# Side chains at the interface of an EntH minibinder

The starting design was a 90-residue minibinder that laid its β-strands and adjoining loops against the proofreading thioesterase EntH. All structures here were modeled, and every effect on binding should be read as a prediction, not a measurement.

Target sequence: MMIWKRDLTLDELNATSQNTLVAHLGIVYTRLGDEVLEAEMPVDIRTHQPFGLLHGGASAALAETLGSMAGYLMTRDGQCVVGTELNATHHRAVSQGKVRGVCQPLHLGRQNQSWEITLFDEQGRRCCTCRLGTAVMG

Starting design: MDLIRVEVDVYLKKGKFPKDFHALFIFDTKENKGLGFFFVKTAEGKTVTGTASFYYDPDYGDIFIEIVPTHKAMADLELEIKDVRIYLLR

Predicted starting complex, target first:
Amino acid sequence: MMIWKRDLTLDELNATSQNTLVAHLGIVYTRLGDEVLEAEMPVDIRTHQPFGLLHGGASAALAETLGSMAGYLMTRDGQCVVGTELNATHHRAVSQGKVRGVCQPLHLGRQNQSWEITLFDEQGRRCCTCRLGTAVMG
Amino acid sequence: MDLIRVEVDVYLKKGKFPKDFHALFIFDTKENKGLGFFFVKTAEGKTVTGTASFYYDPDYGDIFIEIVPTHKAMADLELEIKDVRIYLLR
Repeated sequence: MMIWKRDLTLDELNATSQNTLVAHLGIVYTRLGDEVLEAEMPVDIRTHQPFGLLHGGASAALAETLGSMAGYLMTRDGQCVVGTELNATHHRAVSQGKVRGVCQPLHLGRQNQSWEITLFDEQGRRCCTCRLGTAVMG
Repeated sequence: MDLIRVEVDVYLKKGKFPKDFHALFIFDTKENKGLGFFFVKTAEGKTVTGTASFYYDPDYGDIFIEIVPTHKAMADLELEIKDVRIYLLR
């Protein structure tokens, strides 16, 4: 049973990324499950930090993207969400390939939401754990 | 910077939306893309209201509404914007 309040497809979600940071970082939504939203992000010159590792800020941007879109999917027409808090704990360096982000709800209130986003490397190892708080506006 | 709500009346003059498809409308300014967006679908001869809320500052300049060509079928739809209403929510 899907928790989402909006009936949208992955293609439609990805269309919202055009001409934004999301597209510039190569982030693509890959799965919309019953209680989960997933995306992938490349680890290359678009997302590298100066020493050739995945930039911690790019990881945070992936997490913010996932949590904000998941939050939007939990809203009604006319509403939007804004991020209020983001934290990220970086566990493992990644130098190439891509990372997969998995976003799941921690709390779904009427005015506030909390999301857990976990990033995995191509070997399935946890490389970053994030929490995003969002406020529902509108 | 203000929180605004924009309502757009979208009329489908001719054509039919494919199953599981919506028209995507995005609000931009010259320097800031993707301030807000909404998805709508409707039937031929009918009007639907699309609504989005987003933060806006007059220093961003004019707001433009674009219809994103997300599907080949968009070329067969004759969509018209009939009205635009803007509200300050604060």

The binder's His22, Leu24, Phe37 and Phe39 gathered around the target helix carrying Glu12, Ala15 and Thr16. Binder Ser53 hydrogen-bonded to the backbone of Gly78 in a target loop, while binder Leu3 and Tyr55 met the target's strand residues Met137 and Val82. Each variant was built from, and compared with, the best design up to that point, called the parent sequence.

## The strands facing the target helix

Tyrosine in place of binder Asp20, isoleucine in place of Phe37 and histidine in place of Ala52 together ranked far worse. In the parent, Asp20 had sat near the like-charged target Asp7, Phe37 had rested on target Thr16 and Tyr72, and Ala52 had grazed target Gly78. The variant could not be placed reliably on the target, and no single substitution could be blamed.

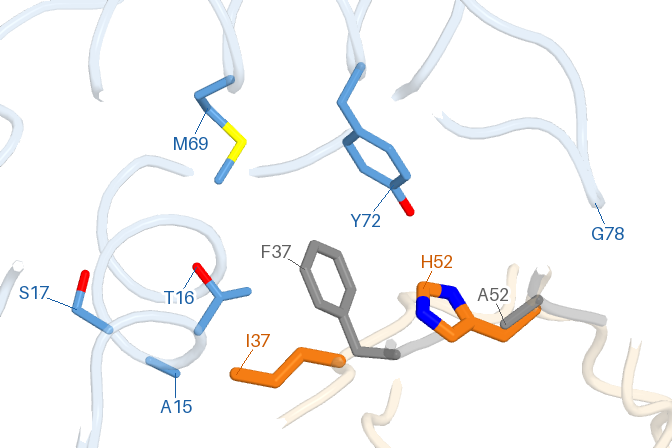
Isoleucine in place of Phe37 and histidine in place of Ala52, overlaid on the parent's pose, with old side chains gray, new ones orange and target residues, including Thr16, Tyr72 and Gly78, blue. Here and below, any dashes link polar atoms that lie close in one sampled model; the description keeps to bonds found in a majority of the models.

With tyrosine in place of binder Phe37 and asparagine in place of Phe39, predicted binding was much weaker. The two phenylalanines had covered target Leu8, Glu12, Thr16 and Tyr72, and no dependable arrangement emerged without them. Both replacements added polar groups, which may have been costly to bury.

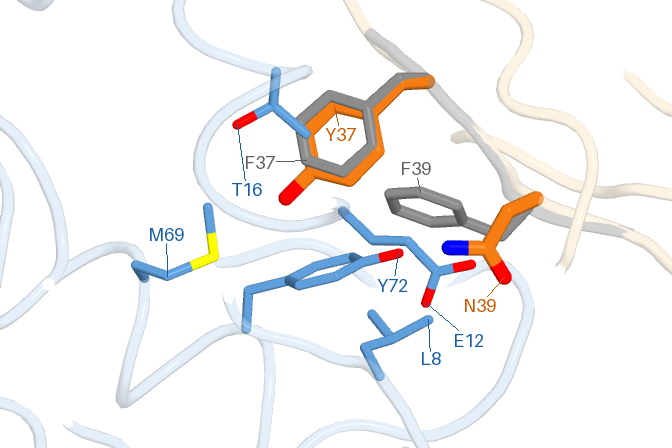
Tyrosine in place of Phe37 and asparagine in place of Phe39, overlaid on the parent's pose near target Leu8, Thr16 and Tyr72.

Combining tyrosine in place of binder His22, aspartate in place of Phe37 and leucine in place of Thr51 was predicted to be very damaging. His22 had hydrogen-bonded to target Glu12, and Thr51 had lain against target Gly78. The new binding geometry was uncertain. A charge at the formerly aromatic position 37 was one plausible cause, though it was not isolated.

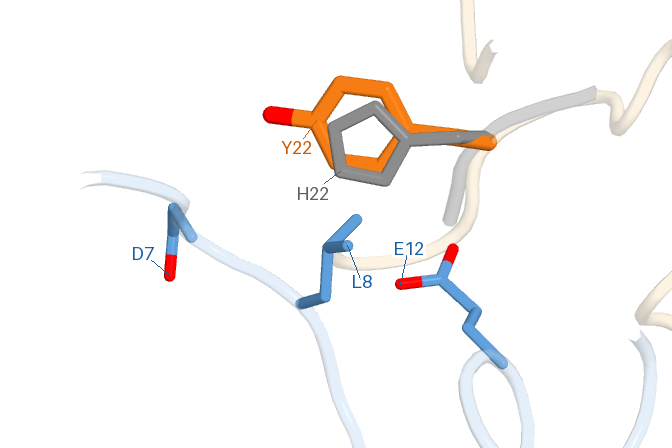
Tyrosine in place of His22, overlaid on the parent's pose beside target Asp7, Leu8 and Glu12.

## The margins of the interface

Serine in place of binder Thr70, with valine in place of Leu89, was predicted to be tolerated, ranking about the same. The shorter side chains loosened the contact with target Ala15 and gave up the one with target Gly138, respectively. Binder Ser53 also lost its backbone-to-backbone hydrogen bond to target Gly78. These contacts apparently mattered little, and the parent was kept.

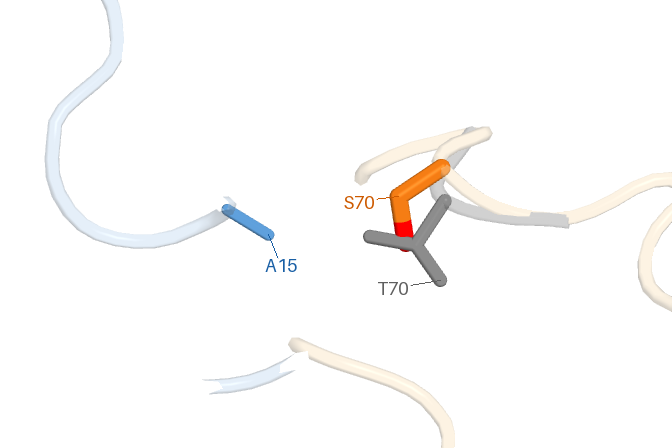
Serine in place of Thr70, beside target Ala15.

Asparagine in place of binder Arg5 left predicted binding essentially unchanged. The arginine had no steady partner, and the asparagine only brushed target Cys80. The binder shifted, however, so that His22 gained a hydrogen bond to target Asp7 and Phe37 reached target Met69, while Leu3 left target Met137 and Ser53 lost its bonds to target Gly78. Gains and losses may have cancelled, and the substitution was not retained.

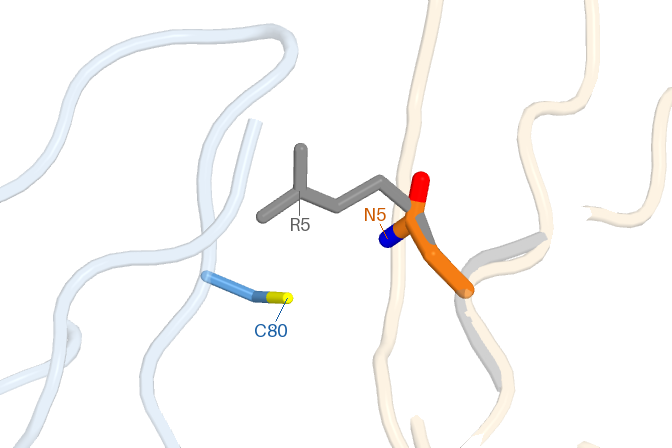
Asparagine in place of Arg5 near target Cys80, with the old binder overlaid on the new pose.

## Around target Leu8 and Glu12

Tyrosine in place of binder Phe39 was computed to be highly unfavorable. The phenylalanine had fitted against target Leu8, Glu12 and Thr16, and one added hydroxyl left the complex without a trustworthy model. The site may have lacked either room or a hydrogen-bonding partner for that group.

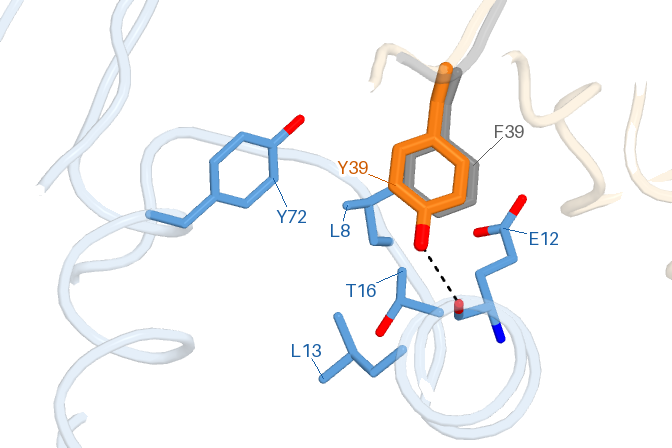
Tyrosine in place of Phe39, among target Leu8, Glu12, Leu13, Thr16 and Tyr72.

Histidine in place of binder Phe21 made predicted binding much stronger. The phenylalanine had only skimmed target Glu12, whereas the histidine settled against it, and binder Thr70 moved its contact from target Ala15 to Glu12. A smaller, polar ring plausibly suited this acidic part of the helix. The variant became the parent sequence.

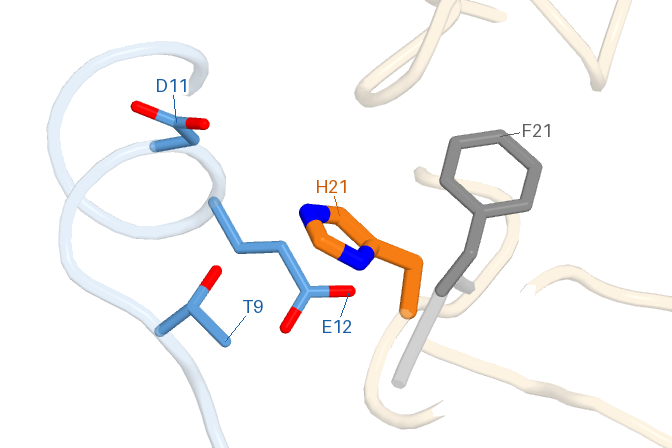
Histidine in place of Phe21, beside target Thr9, Asp11 and Glu12.

Valine in place of binder Phe39 ranked worse. It still reached target Leu8 but no longer Glu12 or Thr16, and binder His21 lost its contact with target Glu12. New hydrogen bonds from binder Arg5 and His22 to the target backbone apparently did not make up for the missing ring.

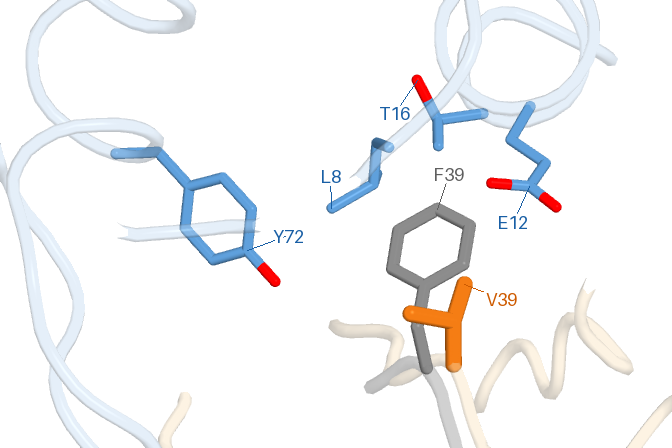
Valine in place of Phe39, with target Leu8, Glu12, Thr16 and Tyr72.

A variant with tyrosine in place of binder His21, methionine in place of Ile26 and glutamine in place of Val68 was expected to hurt binding. Tyr21 spread over target Thr9, Asp11 and Glu12 and hydrogen-bonded to Asp11. Met26 met target Thr16, where isoleucine had only grazed Ala15, and position 68 stayed at the fringe of target Gln18. These richer contacts did not explain the decline.

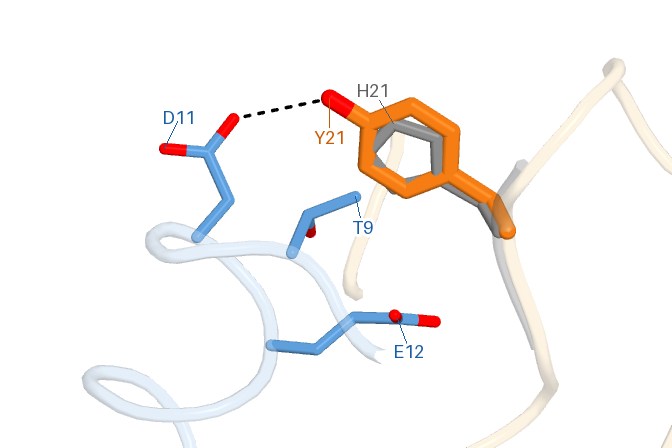
Tyrosine in place of His21, beside target Thr9, Asp11 and Glu12.

## Across the nonpolar face of the binder

Phenylalanine in place of binder Tyr55, together with isoleucine in place of Val68, was predicted to be advantageous. Glancing contacts became closer ones, for Phe55 with target Val82 and for Ile68 with target Gln18, and binder Asp20 no longer lay near target Asp7. Better nonpolar packing was a reasonable explanation, although neither substitution was tested alone. Both entered the parent sequence.

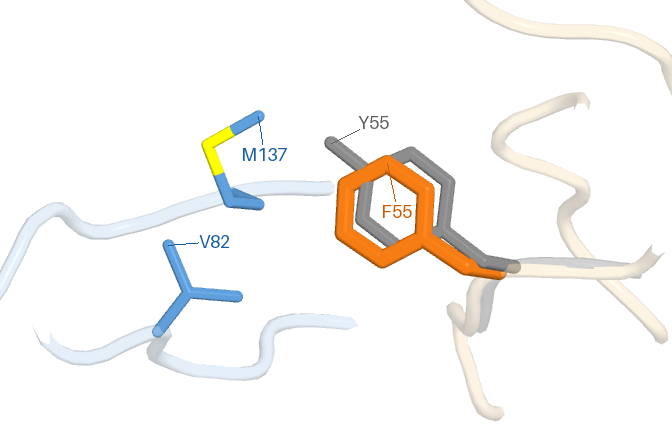
Phenylalanine in place of Tyr55, near target Val82 and Met137.

Predicted binding was far weaker with leucine in place of binder Phe39. Leucine retained target Leu8 and Glu12 but missed Thr16, while binder His21 and Ile26 lost their respective contacts with target Glu12 and Gln18. As with valine, being hydrophobic seemed insufficient without the reach of a flat ring.

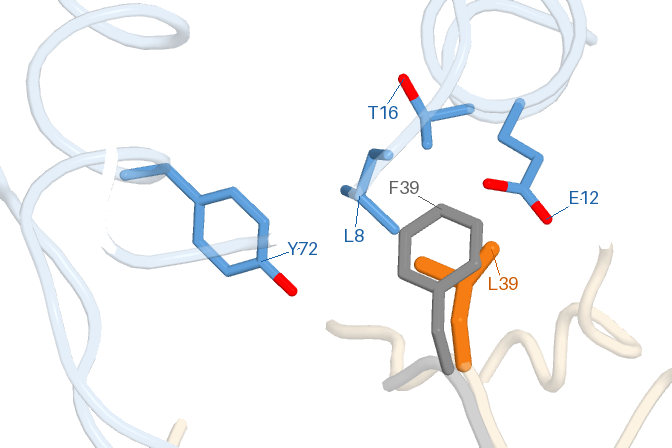
Leucine in place of Phe39, with target Leu8, Glu12, Thr16 and Tyr72.

Methionine in place of binder Phe37, leucine in place of Phe39 and histidine in place of Leu89 ranked far worse as a set. Met37 preserved the contacts with target Thr16 and Tyr72, and His89 the one with target Gly138. The losses matched those seen with Leu39 alone, which could have accounted for the result.

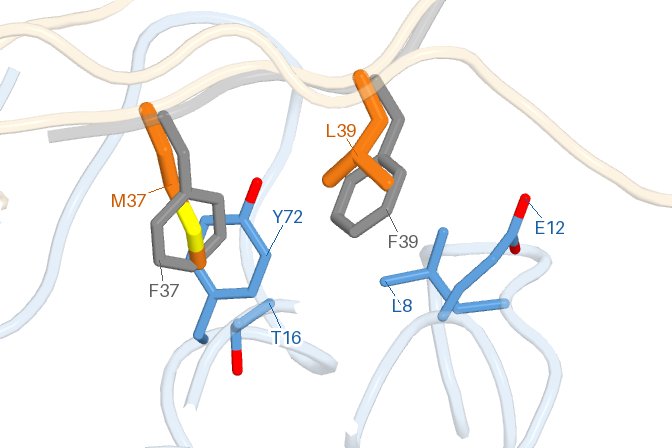
Leucine in place of Phe39 and methionine in place of Phe37, facing target Leu8, Glu12, Thr16 and Tyr72.

Tryptophan in place of binder Leu3, with tyrosine in place of Leu24, was computed to be strongly unfavorable. Trp3 extended beyond target Met137 to Cys80 and Val82, Tyr24 stayed on target Ala15 and Thr16, and binder Lys41 gained a salt bridge to target Asp7. Yet binder His21, Ile26 and Phe55 all lost packing, suggesting that the larger rings disturbed the fit elsewhere.

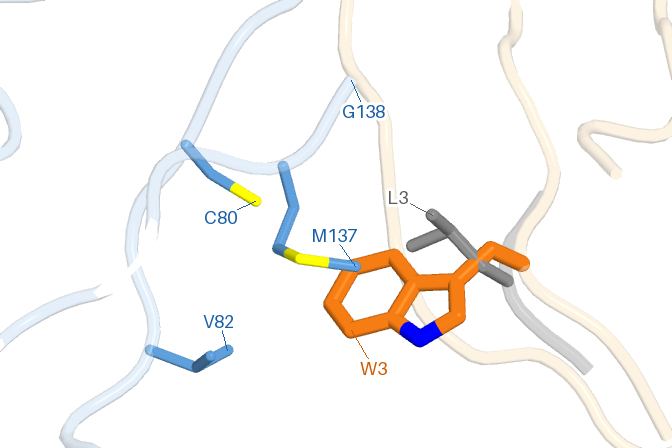
Tryptophan in place of Leu3, near target Cys80, Val82 and Met137.

## The target loops at Gln18 and Gly78

Lysine in place of binder Ile26, leucine in place of Phe37 and aspartate in place of Glu66 gave weaker predicted binding. Lys26 traded packing against target Gln18 for hydrogen bonds to the backbone of target Thr16 and Gln18. Leu37 kept the ring's partners, and Asp66 lost a faint contact with target Gln18. Reduced nonpolar coverage may have outweighed the new bonds.

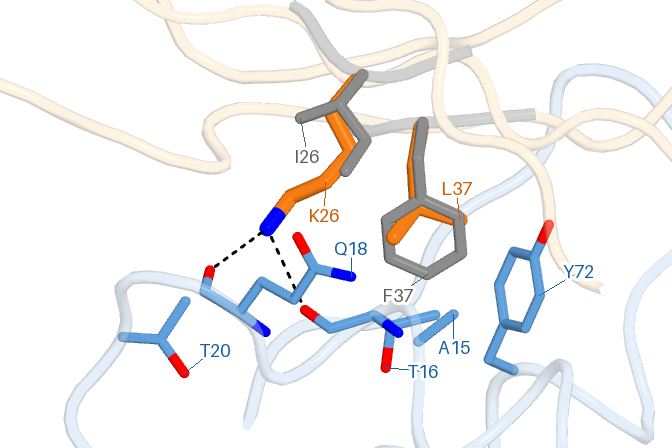
Leucine in place of Phe37 and lysine in place of Ile26, near target Thr16, Gln18 and Tyr72.

The combination of tyrosine in place of binder Phe37, serine in place of Thr51 and threonine in place of Ile68 was predicted to be damaging. Tyr37 remained on target Thr16 and Tyr72, and Ser51 exchanged packing for an extra hydrogen bond at target Gly78. Thr68 scarcely reached target Gln18, and binder Asp20 again approached target Asp7. Greater polarity may have been the cost, but it could not be assigned to one position.

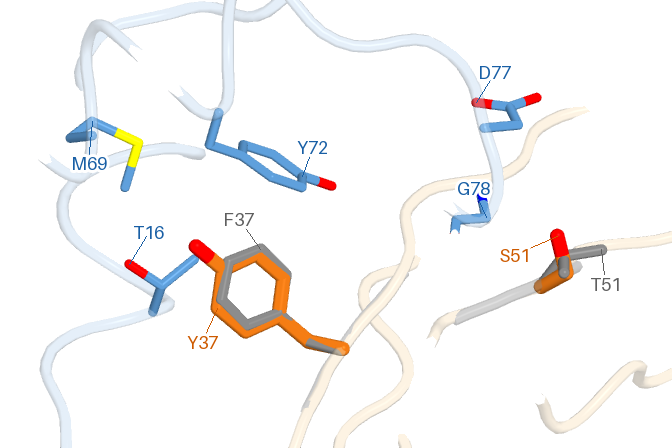
Tyrosine in place of Phe37 and serine in place of Thr51, near target Thr16, Tyr72 and Gly78.

With glutamine in place of binder Leu24, glutamate in place of Phe55 and glutamine in place of Glu66, the variant ranked far worse. No reliable placement was found. Glu66 had been marginal, but Leu24 had covered target Ala15 and Thr16, and Phe55 target Val82, so polar replacements probably suited those surfaces poorly.

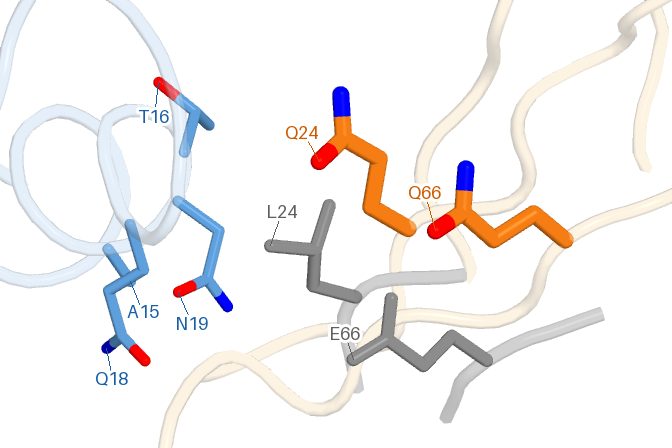
Glutamine in place of both Leu24 and Glu66, near target Ala15, Thr16, Gln18 and Asn19.

Glutamine in place of binder Gly34, alanine in place of Thr51 and valine in place of Ile68 were together expected to help. Where glycine had made no lasting contact, Gln34 hydrogen-bonded to the backbone of target Thr16 and lay against target Thr20. Ala51 gave up threonine's packing and backbone hydrogen bond at target Gly78, and Val68 maintained contact with target Gln18. Binder Phe55 lost its packing with target Val82, and binder Asp20 sat near target Asp7. The reach of Gln34 may have outweighed these costs, although no variant isolated it. All three substitutions were carried forward.

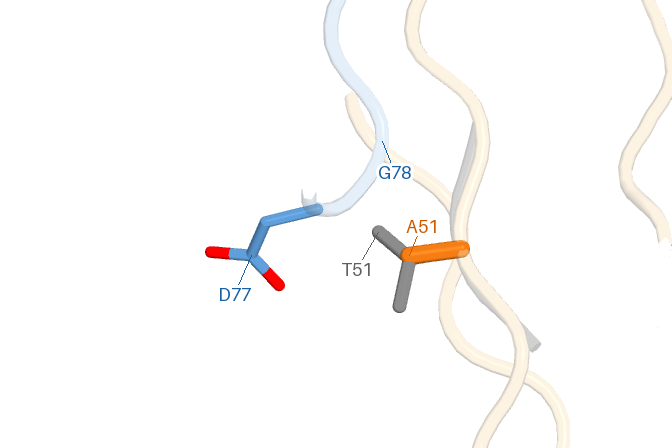
Alanine in place of Thr51, beside target Asp77 and Gly78.

## The whole interface

That variant was the best overall, ranking far better than the start and having a confidently predicted interface. It differed from the start by His21, Gln34, Ala51 and Phe55, with position 68 back at valine.

Final design: MDLIRVEVDVYLKKGKFPKDHHALFIFDTKENKQLGFFFVKTAEGKTVTGAASFFYDPDYGDIFIEIVPTHKAMADLELEIKDVRIYLLR

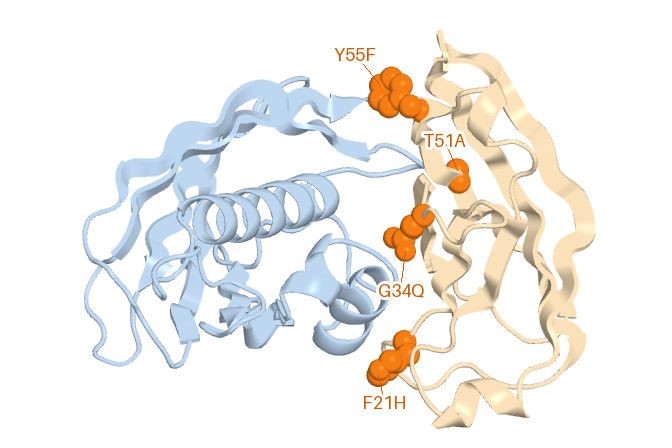
The final complex, with the target pale blue, the binder pale orange and side chains that differ from the start as orange spheres.

The predictions favored a nonpolar center over the target helix. The clearest requirement was phenylalanine at binder position 39, spanning target Leu8, Glu12 and Thr16, since tyrosine, valine and leucine each ranked lower there. Binder Phe37 and Leu24 also appeared worth keeping, as did the hydrogen-bonding His22, although these were changed only in combinations.

Around that center, the predictions favored histidine at binder position 21 beside target Glu12, the only gain traced to a single substitution. More tentatively, they favored glutamine at 34 reaching the target backbone, phenylalanine at 55, and valine or isoleucine at 68. They disfavored variants that put polar or charged groups in the nonpolar center, or bulky rings at positions 3 and 24 together, and extra hydrogen bonds often failed to compensate for lost packing.